# Editing a minibinder against a lactococcin 972 family bacteriocin

The target, a lactococcin 972 family bacteriocin from Actinomycetes: MVVAVGLLAGAQVGAAGAWESAGMRTQYPSAGGTWEYGYYNLYLRSYYTVNKCHGSTVSKKIHGAYEKVARSIDTRGGKKSIAEIWTLNSPGLDGQYHYRVC

The starting minibinder, 79 residues long: GQEANRPLTRAEARRVGRETERAVRRARTRAEVNAVYDELFEQYAQVSMERDGNRVRLTFPLGDDDPVTVRFRYRVEDQ

The site lies mostly on the target's strands. One stretch presents Y66 and V69 among the charged E67, K68 and R71, while another runs from Y97 to V101. The binder meets the site with its second helix, first strand and several loops, including its N-terminal tail. All structures and binding effects here are computed, not measured, and may be mistaken.

## R30→W and M49→L

Binder R30, in helix 2, hydrogen-bonds to the backbone of target H63 and rests on A65. Binder M49, in strand 1, lies against target Y66 and pairs backbones with V69. What do tryptophan and leucine do here?

Result: Predicted affinity increases sharply, and both edits carry forward. W30 only grazes target A65, while L49 keeps methionine's contacts and adds packing against target V69. Branched leucine may fit this hydrophobic patch better, though neither edit is tested alone.

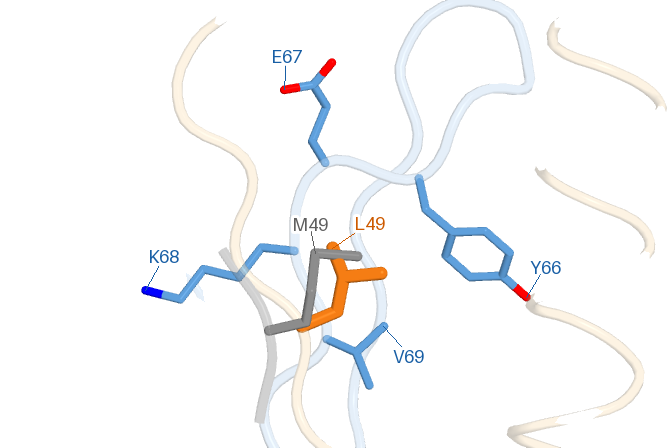
M49→L beside target Y66 through V69, with the old side chain gray, the new one orange and target residues blue. The close-ups each come from a single predicted structure, whose polar contacts are dashed; some don't hold up in repeat predictions, and the text doesn't count them.

## E3→S, A4→Q, V47→I and L49→F

The tail's E3 forms salt bridges with target R71 and R100, hydrogen-bonds to T57, touches H98 and pairs backbones with Y99. Binder A4 has no steady partner, loop residue V47 bonds through its backbone to target R71, and binder L49 covers target Y66 and V69. How does replacing all four fare?

Result: The candidate ranks far worse, with no reliable binding pose. Losing E3's network or crowding position 49 could be responsible.

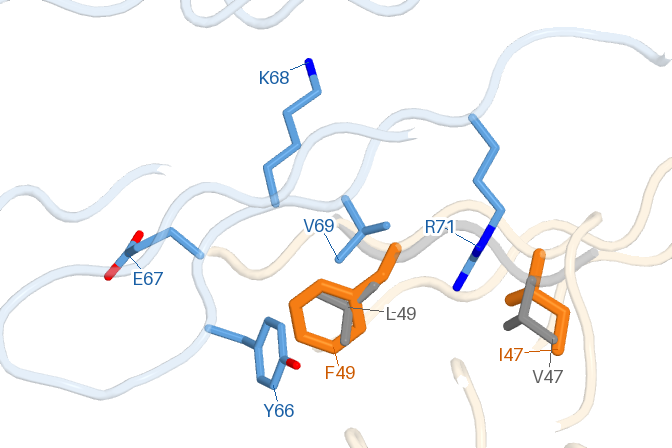
L49→F and V47→I near target Y66, V69 and R71.

## R51→M

On strand 1, binder R51 holds target E67 through backbone pairing, packing and a salt bridge. What happens with a long but neutral side chain?

Result: Predicted affinity decreases steeply, and the binder cannot be placed with confidence. Methionine can still form backbone bonds, so the missing positive charge is the likely cause.

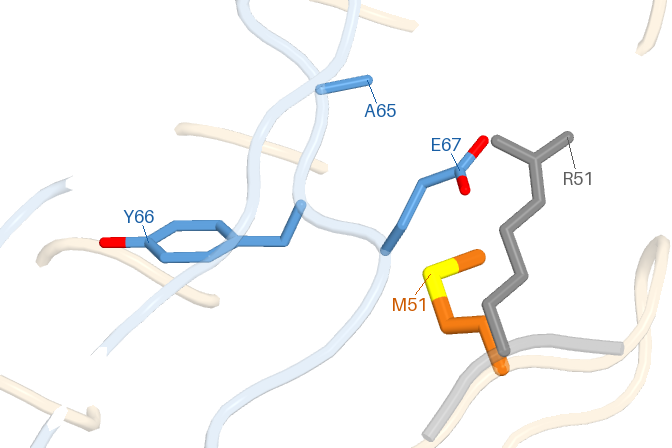
R51→M beside target A65, Y66 and E67.

## P7→R, N34→Q, D38→E and S48→E

In helix 2, N34 hydrogen-bonds to the target backbone at G64 and Y66, and binder D38 bonds to target Y66. The tail's P7 has no regular contact, and strand residue S48 brushes target V69 and R71. What do longer side chains bring?

Result: This is expected to be a much stronger binder, and it becomes the running best. R7 and E38 gain salt bridges to target D74 and K61, respectively, and E38 both bonds to and leans on target Y66. Q34 keeps the bond to that tyrosine's backbone and joins W30 against target A65, while E48 lies along target R71. Longer reach and complementary charges probably help, but the credit cannot be divided.

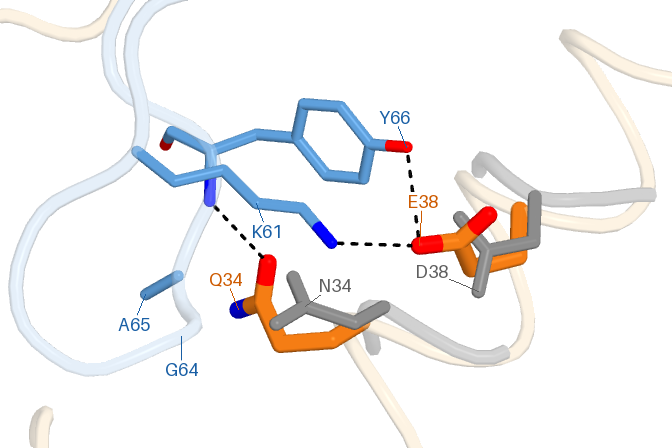
N34→Q and D38→E near target K61, G64, A65 and Y66.

## Q2→M and E3→Q

Binder Q2 rests on target Y99, and binder E3 pairs with the charges of target R71 and R100. How does the tail respond to methionine and a neutral glutamine?

Result: It underperforms badly in silico. M2 just skims target V101, and Q3 has no steady contact. Binder N5 also loses its packing on target R100, R7 its bridge to target D74, and E38 its packing on target Y66. Glutamine has nearly glutamate's shape, suggesting that charge anchors the tail, although M2 may contribute to the loss.

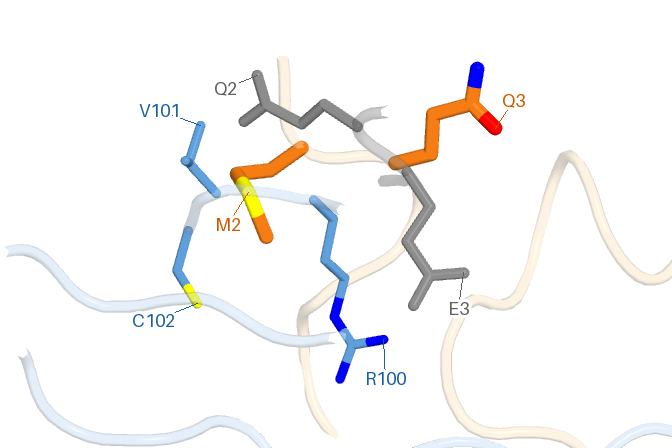
E3→Q and Q2→M near target R100, V101 and C102, with the old binder overlaid on the new pose.

## Q2→E

Binder Q2 sits against target Y99. Does a negative charge here matter?

Result: The ranking is essentially unchanged, and the running best keeps Q2. E2 makes the same contact, which seems indifferent to the added charge.

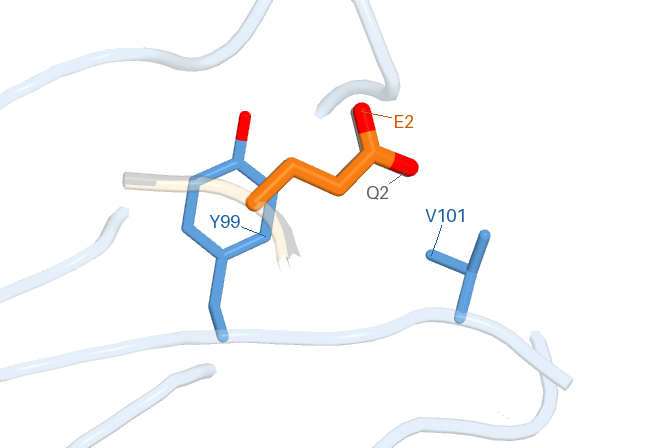
Q2→E beside target Y99 and V101.

## F41→E

From helix 2, F41 presses against target Y66 and V69. What if an acid replaces the ring?

Result: A far weaker binder is expected, with no dependable pose. Glutamate probably removes hydrophobic packing and puts a charge where burial is costly.

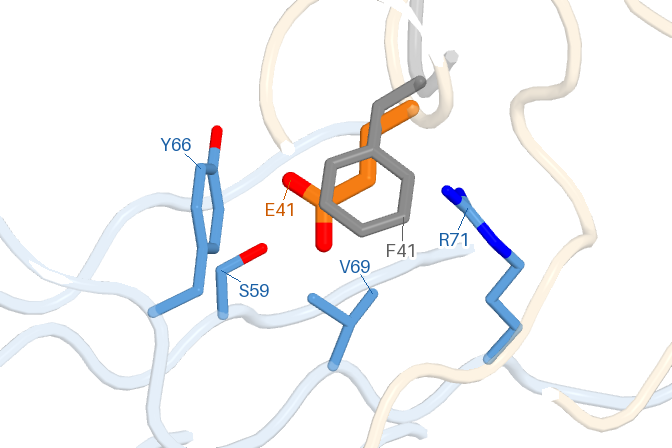
F41→E overlaid on the earlier pose, near target S59, Y66, V69 and R71.

## N5→W, R7→I, W30→I and Q46→T

Binder N5 touches target R100 and bonds to the backbone of V101. Binder R7 bridges to target D74, W30 meets target A65, and loop residue Q46 grazes target R71 and R100. How does this more hydrophobic tail fare alongside the other two edits?

Result: The candidate ranks much worse, and its placement is uncertain. Lost polar contacts in the tail are one possible cause among four simultaneous edits.

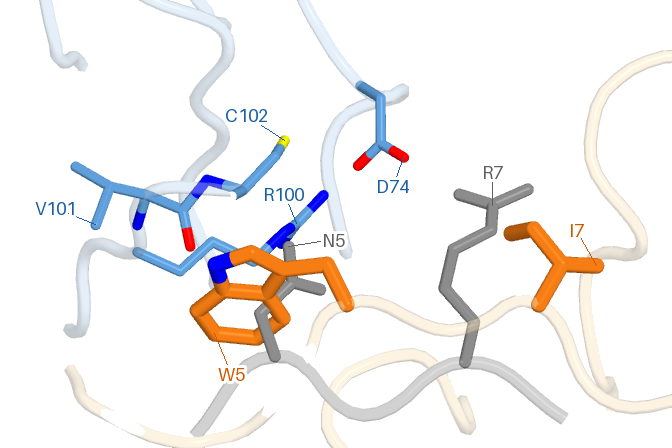
N5→W and R7→I overlaid on the earlier pose, near target D74, R100 and V101.

## R7→T, A11→R, E21→Q and E48→D

Binder R7 pairs with target D74, and binder E48 leans on target R71. A11 and E21, in helix 1, have no lasting target contact. What follows from changing them together?

Result: Predicted affinity decreases. T7 loses the salt bridge, and the helix 1 positions remain unengaged. D48 trades packing for a hydrogen bond to the backbone of target R71, an arginine that gains contact with binder Q46 but loses its bond to binder V47. The missing bridge or this rearrangement may explain the drop.

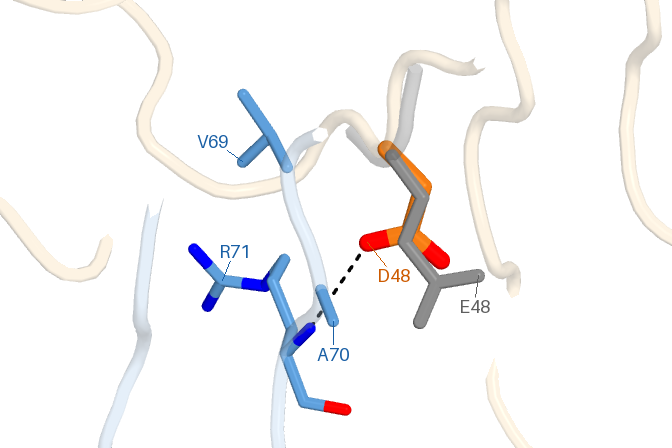
E48→D beside target V69, A70 and R71.

## R7→P and V47→F

Binder R7 reaches target D74, while the backbone of binder V47 bonds to target R71. What comes of restoring proline and enlarging the valine?

Result: The pair underperforms by a wide margin in silico, yielding no trustworthy pose. Earlier designs dock with P7, so suspicion falls more on phenylalanine's bulk, though the salt bridge goes too.

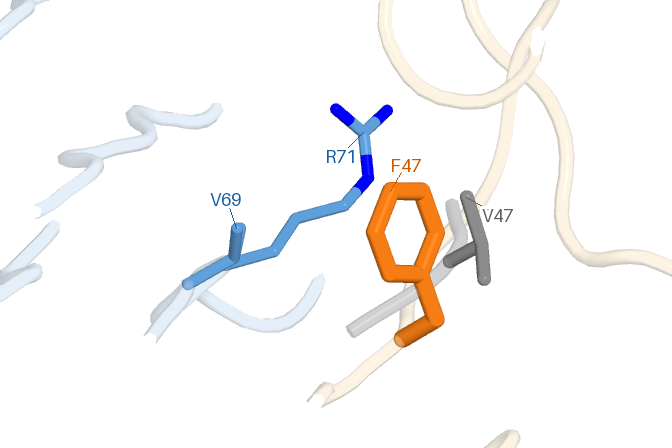
V47→F near target V69 and R71.

## G1→D, E3→S, E48→Y and R51→Y

Binder G1 pairs backbones with target Y97 and Y99. Binder E3 and E48 engage the target's arginines, and binder R51 bridges to target E67. How does this redistribution of charge play out?

Result: Predicted affinity falls sharply, and no clear pose emerges. Removing R51's charge is already damaging alone, and losing E3 probably compounds it.

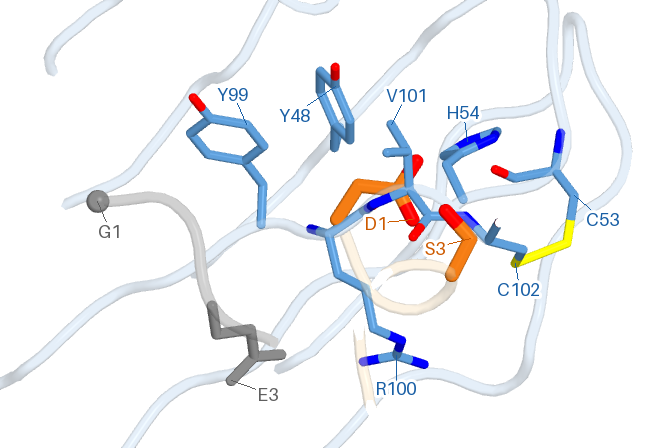
E3→S and G1→D overlaid on the earlier pose, near target residues including Y99, R100 and V101.

## G1→F

Binder G1 holds target Y97 and Y99 using only its backbone. What does adding a ring do?

Result: The candidate ranks worse. F1 retains both backbone pairings and adds no packing, so the contacts do not explain the decline.

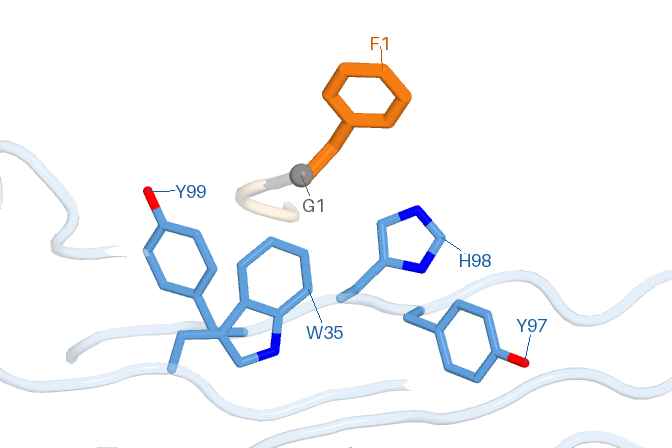
G1→F near target W35, Y97, H98 and Y99.

## G1→F, E3→V, N5→W and L49→V

Binder G1, E3 and N5 hydrogen-bond along the target's Y97 to V101 stretch, while binder L49 covers target Y66 and V69. What about a greasier tail and a shorter strand residue?

Result: This is expected to be a much weaker binder, and its pose is unresolved. Valine cannot reproduce E3's salt bridges, a plausible cause, though the other edits may add to it.

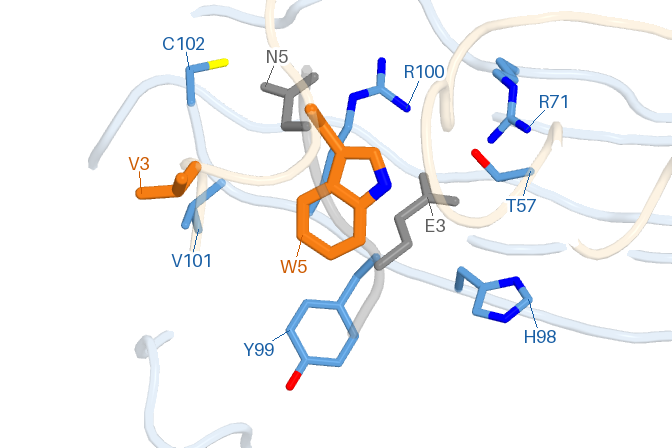
E3→V and N5→W overlaid on the earlier pose, near target T57, R71 and H98 through C102.

## A45→I

In the loop before strand 1, binder A45 bonds through its backbone to target R71. How does a larger, branched residue fare?

Result: It ranks far worse, without a convincing pose. Isoleucine may crowd the loop or restrict the backbone shape it needs.

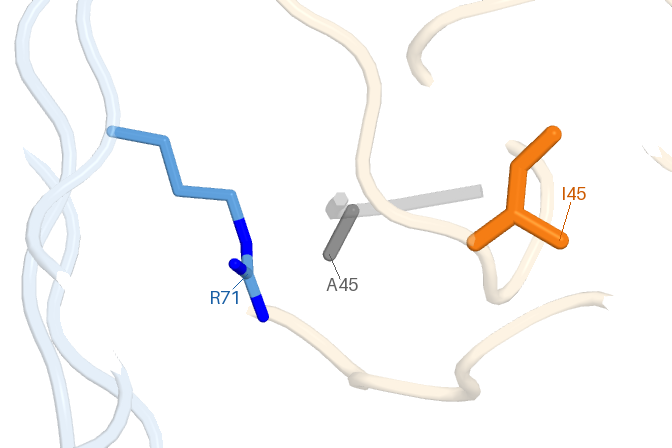
A45→I beside target R71.

## Q2→V, E3→H, Q34→W and Q46→Y

Binder Q2 touches target Y99, and E3 bridges to target R71 and R100, which binder Q46 only brushes. Binder Q34 contacts target A65 and the backbone of Y66. What do a valine and three rings change?

Result: Predicted affinity decreases greatly, leaving no reliable contacts to inspect. Every candidate replacing E3 fares this way, which implicates the glutamate, although it never changes alone.

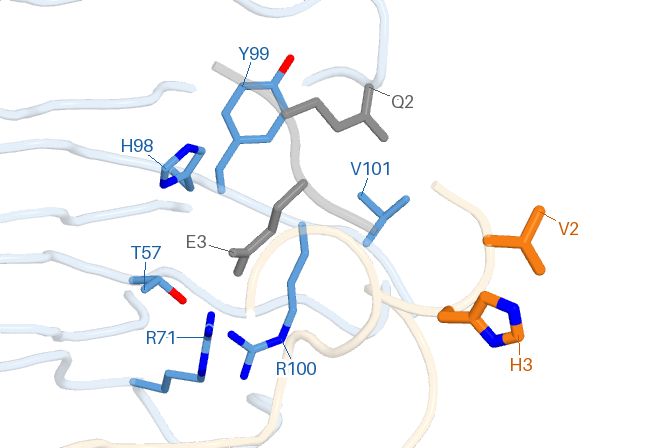
E3→H and Q2→V overlaid on the earlier pose, near target T57, R71 and H98 through V101.

## A45→G

Binder A45's one contact is its backbone bond to target R71. What happens without its methyl group?

Result: The candidate outperforms the running best in silico and replaces it. G45 has no steady contact itself, but binder Q46 now meets target T57 and bonds through its backbone to target R71. That arginine also gains a hydrogen bond from binder N5, while losing its links to binder E3 and V47. Glycine's small size and flexibility may let the loop settle better, consistent with isoleucine's opposite effect.

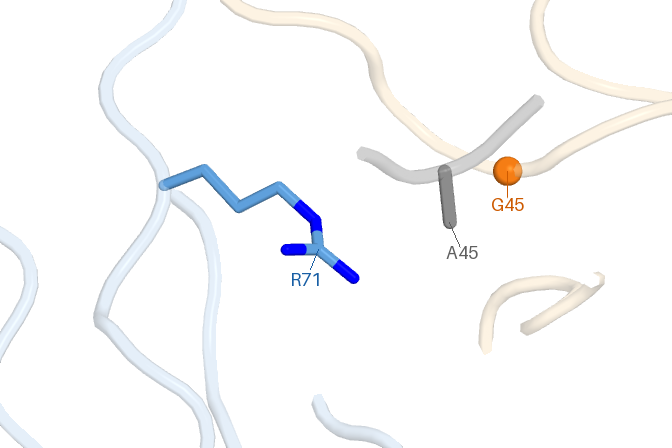
A45→G beside target R71.

## P61→D

Binder P61, in another loop, rests against target R71. How does an acid fare next to this positive charge?

Result: A weaker binder is expected. D61 hardly reaches target R71, which loses its bond to binder N5, although its backbone gains one from binder E48. Proline's packing may help position the arginine, and no salt bridge forms to compensate.

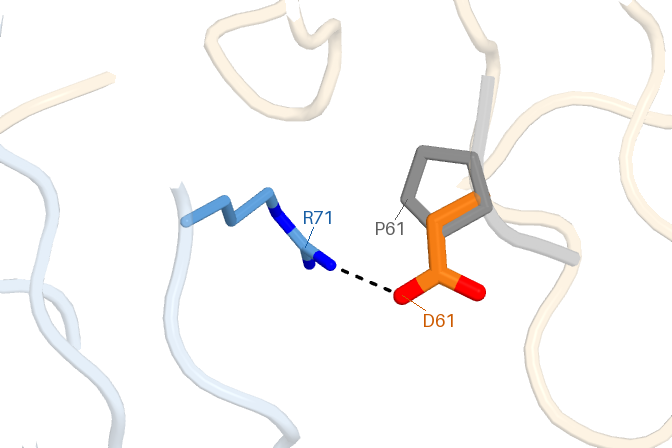
P61→D beside target R71.

## Q46→L, E48→Y, E50→S and Y74→W

Binder Q46 contacts target T57, H98 and R71. On strand 1, E48 and E50 lie against target R71 and K68, respectively, while binder loop residue Y74 has no steady partner. Where does replacing them lead?

Result: The candidate ranks much worse and cannot be docked confidently. Removing two acids beside positive target residues may contribute, but no edit is isolated.

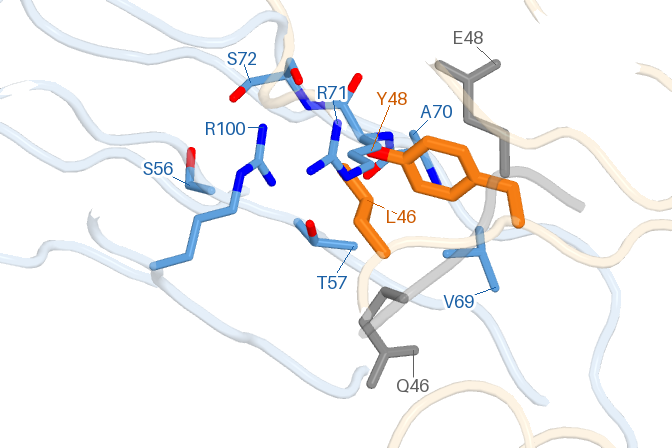
Q46→L and E48→Y overlaid on the earlier pose, near target T57, V69, R71 and R100.

## The final design

The best design overall is the A45→G candidate: GQEANRRLTRAEARRVGRETERAVRRARTWAEVQAVYEELFEQYGQVELERDGNRVRLTFPLGDDDPVTVRFRYRVEDQ

It carries P7→R, R30→W, N34→Q, D38→E, A45→G, S48→E and M49→L. It ranks far better than the start and has a confidently predicted interface, although R7 and W30 are not among its steady contacts.

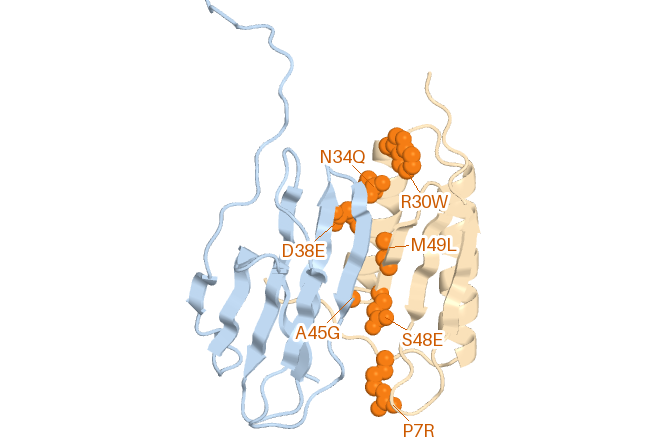
The final complex, with the target pale blue, the binder pale orange and side chains that differ from the start as orange spheres.

## What this target wants

The predictions favor hydrophobic cover over target Y66 and V69, supplied by binder F41 and L49, with Y37 also against the tyrosine. Around that patch they favor complementary charges: binder R51 for target E67, E38 for target K61, and E3 for target R100. Binder E48 and E50 lie against target R71 and K68, and binder Q34 offers an amide to the target backbone. Single edits support F41 and R51 directly, while the case for the others rests on contacts or combined edits.

Backbone pairing holds the binder at positions 1, 3, 49 and 51. The modelled interface prefers glycine at binder positions 1 and 45, with binder N5, Q46 and P61 gathered around target R71. Position 2 accepts glutamine or glutamate.

The predictions argue against neutralizing binder E3 or R51, placing an acid at 41 or 61, and adding bulk at 1, 45 or possibly 47.